# Substitutions in a nanobody against a Dyadobacter PIN-domain protein

The target was a predicted PIN-domain nuclease from Dyadobacter.

Target sequence: MKLLFDENISYRIVKKLKSSFPDSIHVSHTPLQYASRDRYIWEYAKNKGYIIVTFDEDFKDLADLLSFPPKVILLKTGNCSTNAVARLLLNTLTEITTFNNSGVYGLMEIS

Starting nanobody, numbered sequentially: QVQLQESGGGLVQAGGSLRLSCAASGNISSINLMGWYRQAPGKEREFVAAIFRDGEADYADSVKGRFTISRDNAKNTVYLQMNSLKPEDTAVYYCASILDDYWGQGTQVTVSS

Here is the predicted structure of the unmutated complex.
Amino acid sequence: MKLLFDENISYRIVKKLKSSFPDSIHVSHTPLQYASRDRYIWEYAKNKGYIIVTFDEDFKDLADLLSFPPKVILLKTGNCSTNAVARLLLNTLTEITTFNNSGVYGLMEIS
Amino acid sequence: QVQLQESGGGLVQAGGSLRLSCAASGNISSINLMGWYRQAPGKEREFVAAIFRDGEADYADSVKGRFTISRDNAKNTVYLQMNSLKPEDTAVYYCASILDDYWGQGTQVTVSS
Repeated sequence: MKLLFDENISYRIVKKLKSSFPDSIHVSHTPLQYASRDRYIWEYAKNKGYIIVTFDEDFKDLADLLSFPPKVILLKTGNCSTNAVARLLLNTLTEITTFNNSGVYGLMEIS
Repeated sequence: QVQLQESGGGLVQAGGSLRLSCAASGNISSINLMGWYRQAPGKEREFVAAIFRDGEADYADSVKGRFTISRDNAKNTVYLQMNSLKPEDTAVYYCASILDDYWGQGTQVTVSS
């Protein structure tokens, strides 16, 4: 499963997650690095098979409006460091894997 | 496979205009987001403009009011109208299918003072 991190998460997270999420990228490593909007990120993830990881609640609105794919992991933790986000994702790897394989759920909230 | 062909580049005096075209062909199912990027010598490639299939468009601050992006969905062609050109607009201009990460070969635009 492939994660796409939006601009509000440090690009450094990709290295911290390489062992468990080796195909994951940050938006800065896509054509979107030069211009990004929530809708651009949504459409990119849909076309390339990424799960969007974000703090931005606007992606919940997009998920309600457009439905998956793509799937969205919404971080509801408030402000936290790159290390904290990485630990959170690693500690929820089993649940994220189940979510990735679900044909029913397109939004996962982690708090 | 998507193939992108840019055209319309050239040499123009400052204050002049050029119109770039980008024709998309090949194994296309849908092209939702097309854009133009540019790269001057010794600089990183930078965003210029993008347009969705429905006509919604975005521009870099440096080109707002001077450049207009448009598209003809029937021809799978995207246009960049560049007015009031400045020497700092000199670059290779690349067409991109942003969602597919496909790039054209680029077309040179040179603005003389």

All structures and binding effects were computed, not measured, and may be mistaken.

## Design 1

The binder was modified through leucine 33 to phenylalanine, aspartate 58 to asparagine and leucine 99 to valine, and its predicted affinity fell. Originally, Leu33 (CDR1) lay against target Tyr40, Asp58 (CDR2) bonded to target Arg37 and Tyr40, and Leu99 (CDR3) covered target Glu43, Tyr44 and Asn47. The variant could not be placed reliably, and the starting design was retained.

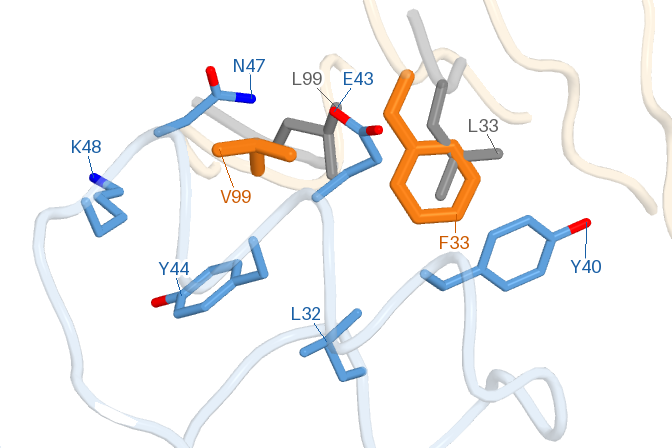
Leucine 99 to valine and leucine 33 to phenylalanine near target Tyr40 and Tyr44, with old side chains gray, new ones orange and target residues blue. Each close-up shows one of several predicted models, with close polar atoms joined by dashes; some don't hold up in repeat predictions, and the text doesn't count them.

## Design 2

With phenylalanine 52 to valine, isoleucine 98 to valine and aspartate 101 to glutamine, the modelled interaction kept roughly its strength. Phe52 (CDR2) had contacted target Arg39, Tyr40 and Glu43, while Ile98 and Asp101 (CDR3) met target Leu32 and Pro31, respectively. An uncertain pose left this tolerance unexplained, and the changes were not adopted.

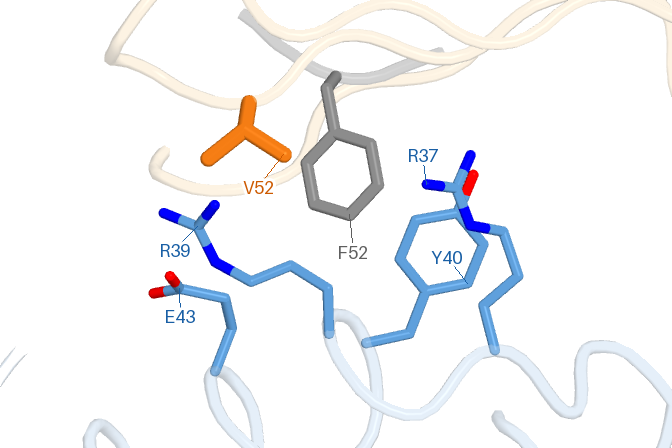
Phenylalanine 52 to valine near target Arg39, Tyr40 and Glu43.

## Design 3

Carrying leucine 99 to tyrosine, the binder was predicted to bind worse than the starting design. No dependable pose emerged, but the ring may have been too bulky for leucine's place against the target helix at Glu43, Tyr44 and Asn47.

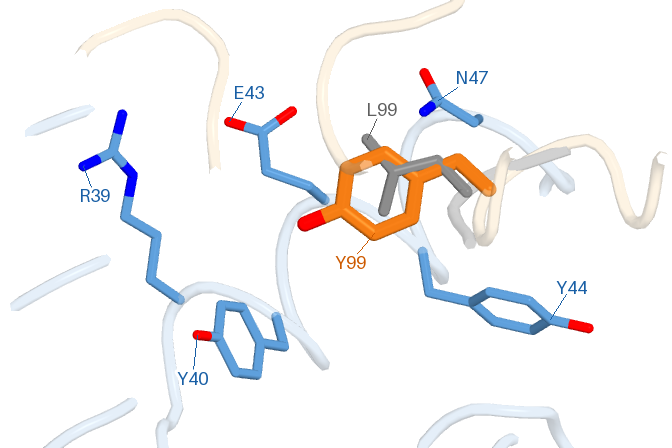
Leucine 99 to tyrosine near target Glu43, Tyr44 and Asn47.

## Design 4

Aspartate 58 to tyrosine, leucine 99 to aspartate and aspartate 100 to serine were together unfavorable for predicted binding. Binder Asp100 had only grazed target Asn47 and Lys48. The new geometry was unresolved; losing the salt bridge to target Arg37 or placing an acid near target Glu43 could each have contributed.

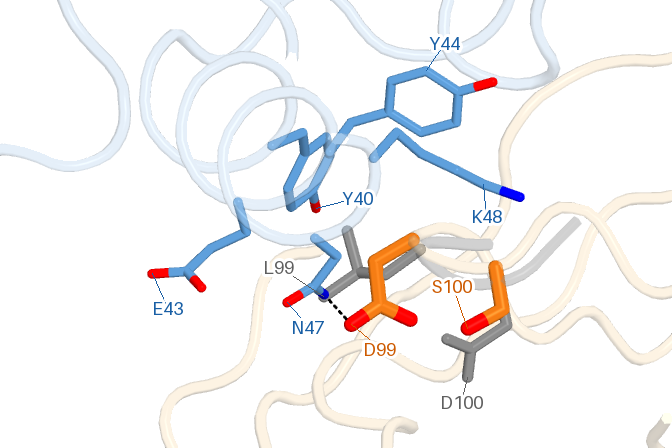
Leucine 99 to aspartate and aspartate 100 to serine near target Glu43, Asn47 and Lys48.

## Design 5

With isoleucine 98 to arginine, affinity was expected to decrease. Isoleucine had made a hydrophobic contact with target Leu32, which a long, charged side chain would probably suit poorly, although arginine's position remained uncertain.

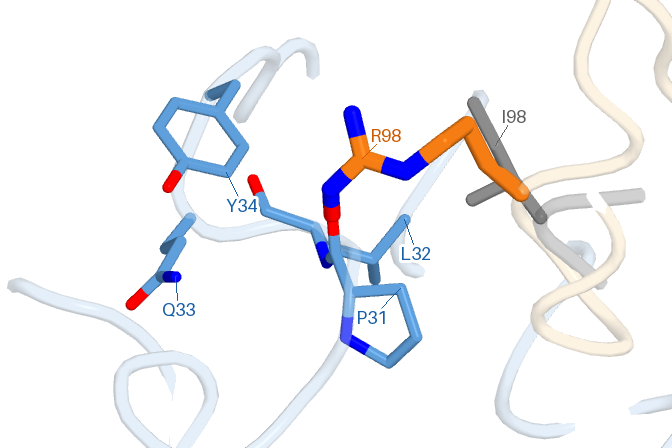
Isoleucine 98 to arginine near target Pro31 and Leu32.

## Design 6

The binder was altered through leucine 33 to phenylalanine alone, and its computed affinity fell. Although no trustworthy pose was obtained, this suggested limited room beside target Tyr40, and the substitution may also have hurt Design 1.

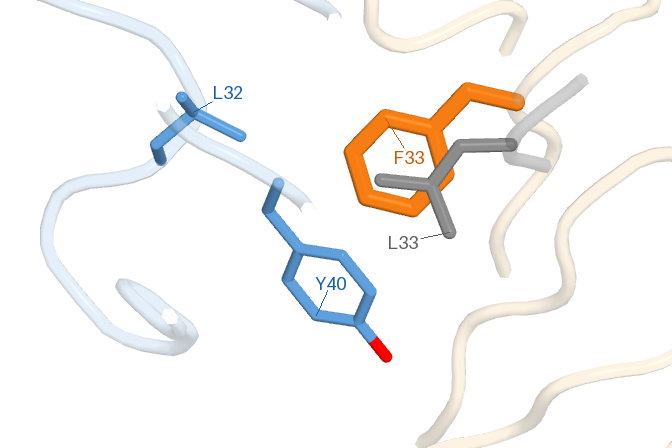
Leucine 33 to phenylalanine near target Leu32 and Tyr40.

## Design 7

The variant combining phenylalanine 52 to tyrosine, glutamate 56 to threonine and leucine 99 to arginine lost predicted strength against the starting design. Threonine could not reproduce the salt bridge from binder Glu56 to target Arg37, but with three changes and no reliable placement, the cause remained open.

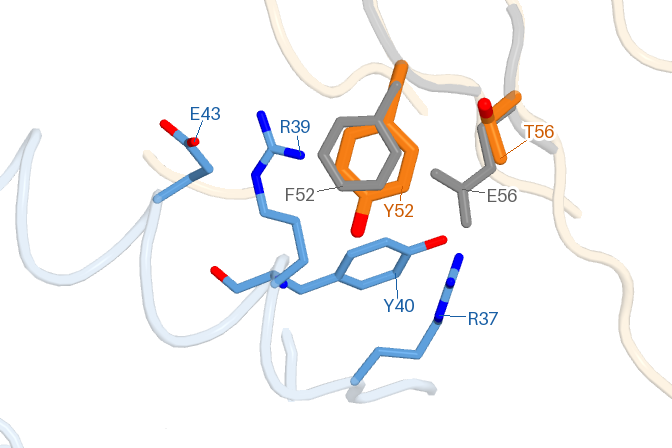
Phenylalanine 52 to tyrosine and glutamate 56 to threonine, laid onto the earlier pose near target Arg37, Arg39 and Tyr40.

## Design 8

Carrying leucine 99 to alanine, the binder was predicted to bind much like the starting design, which was kept. Alanine gave up target Glu43 and Tyr44 but still touched Asn47 and hydrogen-bonded to it through the backbone, perhaps offsetting the loss.

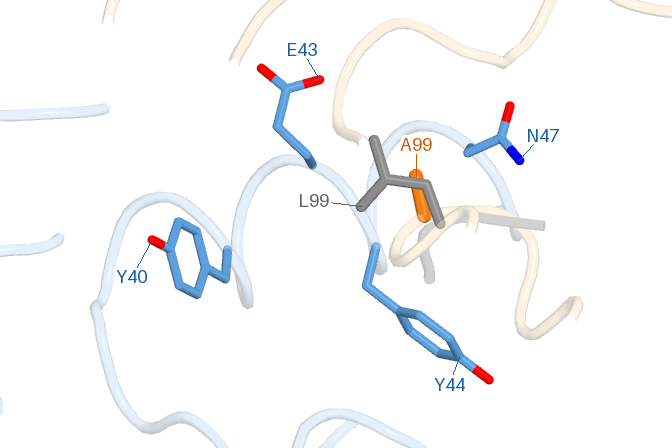
Leucine 99 to alanine near target Glu43, Tyr44 and Asn47.

## Design 9

Aspartate 100 to glutamine was unfavorable for modelled binding. Despite making only marginal contact with target Asn47 and Lys48, the aspartate may have supplied useful attraction to the lysine. The variant's pose was too uncertain to confirm this.

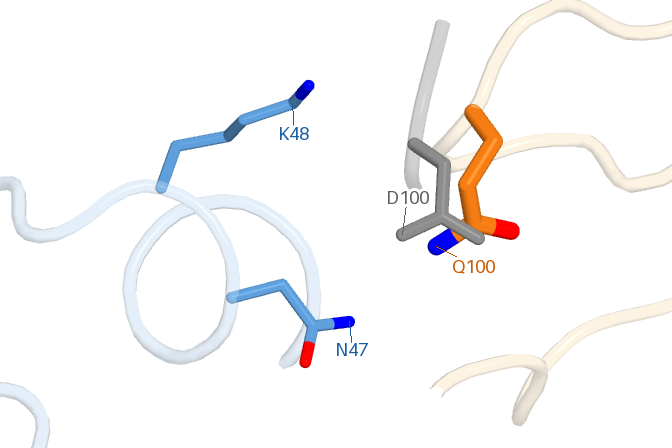
Aspartate 100 to glutamine near target Asn47 and Lys48.

## Design 10

Given phenylalanine 52 to leucine, aspartate 58 to glutamate and aspartate 101 to isoleucine, affinity was expected to decrease. Glutamate preserved the charge, but its length might have disturbed the bonds to target Arg37 and Tyr40. No pose was dependable and no substitution was isolated, so the starting design stood.

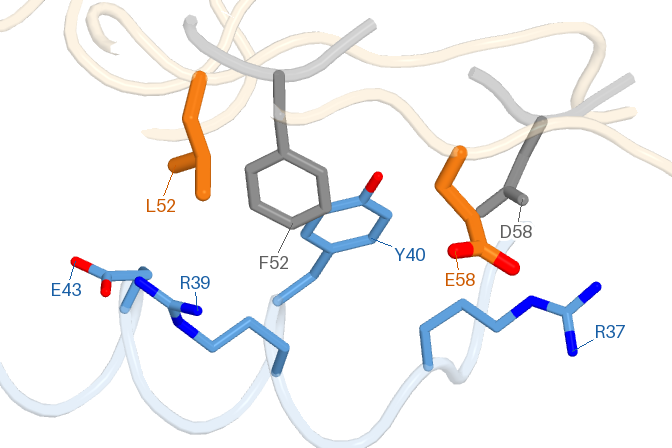
Aspartate 58 to glutamate and phenylalanine 52 to leucine near target Arg37 and Tyr40.

## Design 11

The binder was modified through leucine 33 to valine, and its predicted affinity rose sharply. Valine kept the contact with target Tyr40 and added Glu43. Binder Asp54 gained a salt bridge to target Arg39, while framework Phe47 lost contact with target Ala35. The shorter side chain plausibly let the binder settle closer to the helix. This became the best design so far.

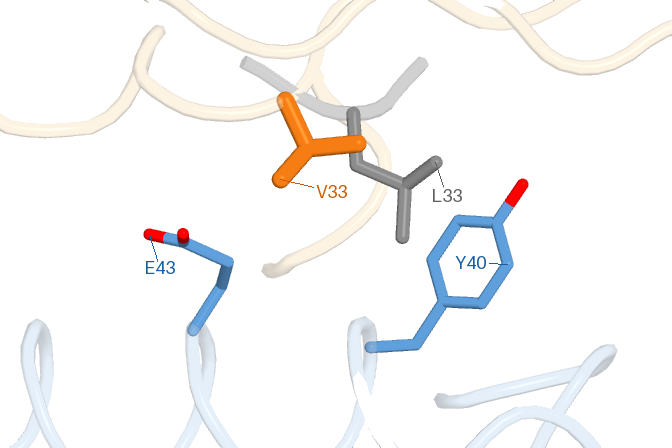
Leucine 33 to valine near target Tyr40 and Glu43.

## Design 12

With asparagine 32 to leucine, valine 33 to arginine and aspartate 58 to threonine, the modelled interaction was far weaker than that of Design 11. Binder Asn32 had only brushed target Glu43 and Asn47. The pose became uncertain; crowding at target Tyr40 and loss of the salt bridge to Arg37 were both plausible causes.

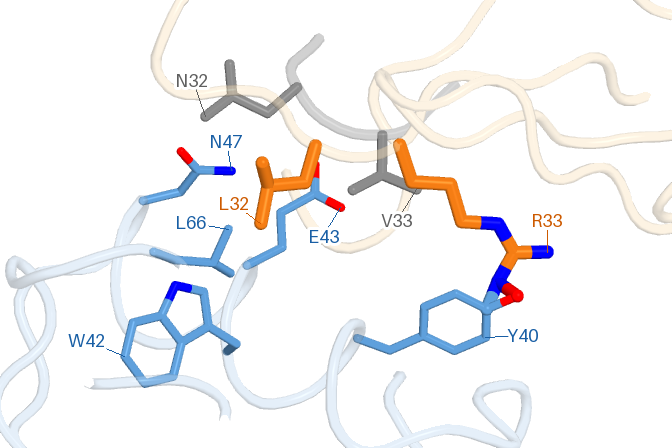
Valine 33 to arginine and asparagine 32 to leucine near target Tyr40, Glu43 and Asn47.

## Design 13

Carrying aspartate 54 to asparagine, leucine 99 to asparagine and aspartate 100 to tyrosine, the binder was predicted to bind far worse than Design 11. There, the two aspartates had formed salt bridges with target Arg39 and Lys48, respectively. Removing both charges probably mattered, although the variant could not be positioned reliably.

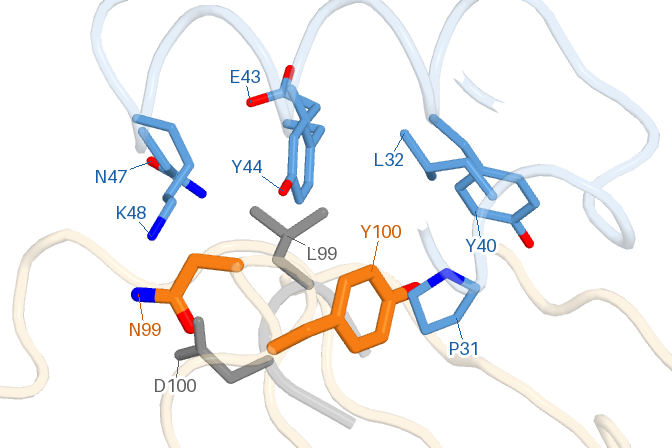
Leucine 99 to asparagine and aspartate 100 to tyrosine near target Tyr44, Asn47 and Lys48.

## Design 14

Serine 29 to arginine, asparagine 32 to glutamate and leucine 99 to methionine were jointly unfavorable for predicted binding. Binder Ser29's backbone hydrogen bond to target Asn47 gave way to a glancing contact, and Glu32 made no persistent contact. Met99 retained target Glu43 and Tyr44 but lost Asn47. All three thus loosened their hold on that asparagine, possibly explaining the decline.

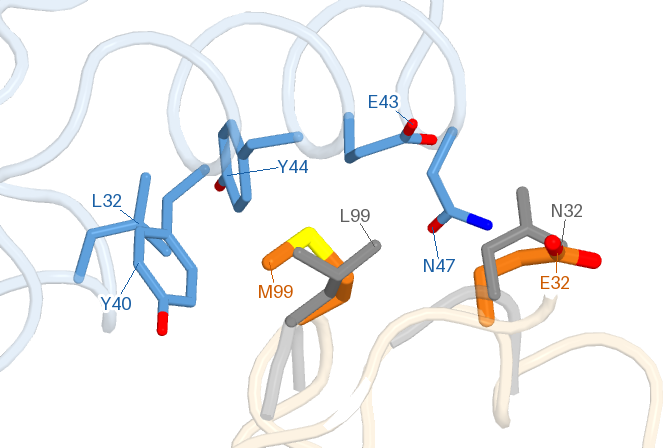
Leucine 99 to methionine and asparagine 32 to glutamate near target Glu43, Tyr44 and Asn47.

## Design 15

With valine 33 to isoleucine, glutamate 56 to tryptophan and leucine 99 to methionine, affinity was expected to drop steeply. Binder Ile33 and Met99 both lost target Glu43, and Trp56 merely skimmed target Arg37, where glutamate had bridged both Arg37 and Arg39. A new hydrogen bond from binder Asn32 to target Glu43 apparently could not compensate. Design 11 was retained.

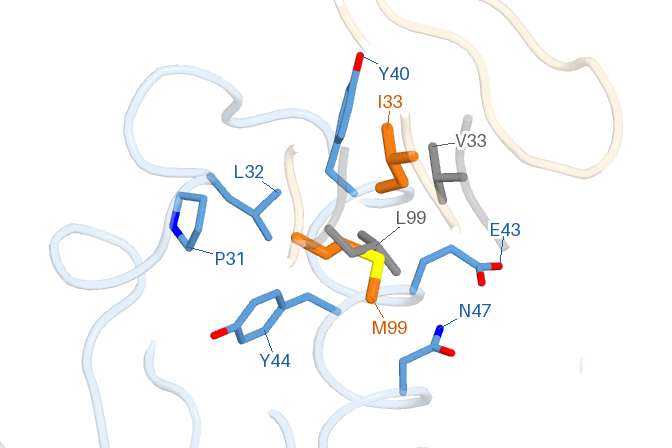
Leucine 99 to methionine and valine 33 to isoleucine near target Tyr40, Glu43 and Tyr44.

## Design 16

The binder was changed through asparagine 32 to aspartate, alanine 57 to threonine and tyrosine 59 to lysine, and its predicted affinity rose. Asp32 turned a faint contact into a hydrogen bond with target Asn47. Position 57 (CDR2), previously unengaged, gained a backbone hydrogen bond to target Arg37, while position 59 still made no lasting contact. Either bond may have helped, and all three substitutions joined Val33 in the best design so far.

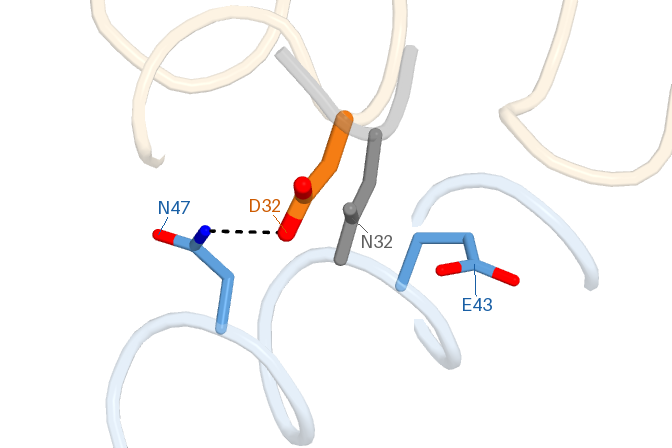
Asparagine 32 to aspartate near target Glu43 and Asn47.

## Design 17

The variant with phenylalanine 52 to tryptophan, aspartate 54 to serine and aspartate 100 to tyrosine lost much predicted strength against Design 16. It enlarged the ring beside target Tyr40 and, like Design 13, removed the acids paired with target Arg39 and Lys48. Its pose was unresolved, and the individual effects could not be separated.

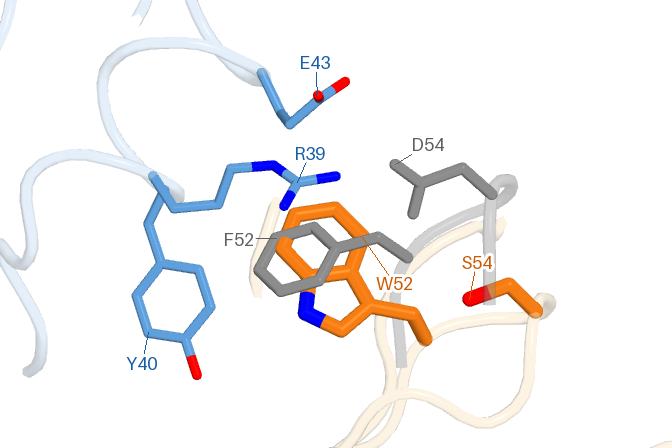
Phenylalanine 52 to tryptophan and aspartate 54 to serine near target Arg39, Tyr40 and Glu43.

## What the predictions favored

Design 16 was best overall, with a confidently modelled interface and far better predicted binding than the starting design.

Final sequence: QVQLQESGGGLVQAGGSLRLSCAASGNISSIDVMGWYRQAPGKEREFVAAIFRDGETDKADSVKGRFTISRDNAKNTVYLQMNSLKPEDTAVYYCASILDDYWGQGTQVTVSS

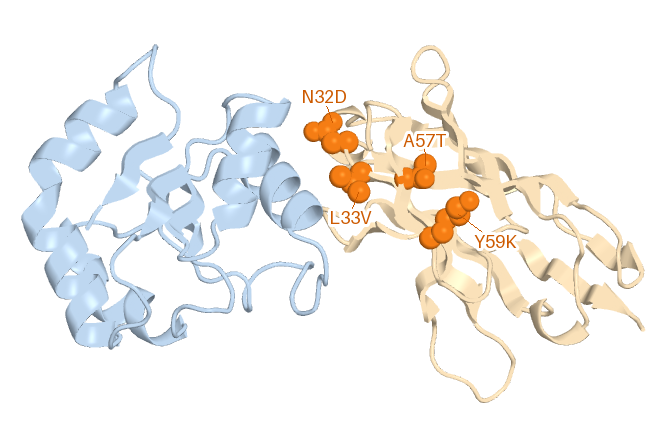
The final complex, with the target pale blue, the binder pale orange and side chains differing from the start as orange spheres.

The predictions favored nonpolar side chains against the target helix bearing Tyr40, Glu43 and Tyr44. Binder Val33, the only improvement isolated to one substitution, contacted Tyr40 together with Ala50, Phe52 and Ile98. Binder Leu99 lay further along the helix, where alanine was tolerated.

Around this core, the favored design paired binder Asp54, Asp58 and Asp100 with target Arg39, Arg37 and Lys48, respectively. Binder Ser29 and Asp32 hydrogen-bonded to target Asn47, and Thr57 to target Arg37.

As single substitutions in the binder, phenylalanine at 33, tyrosine at 99, arginine at 98 and glutamine at 100 were all disfavored. Every design replacing binder Asp54 or Asp58 also had weaker predicted binding, although always alongside other changes. Overall, the models favored keeping these acids and avoiding added bulk against the helix.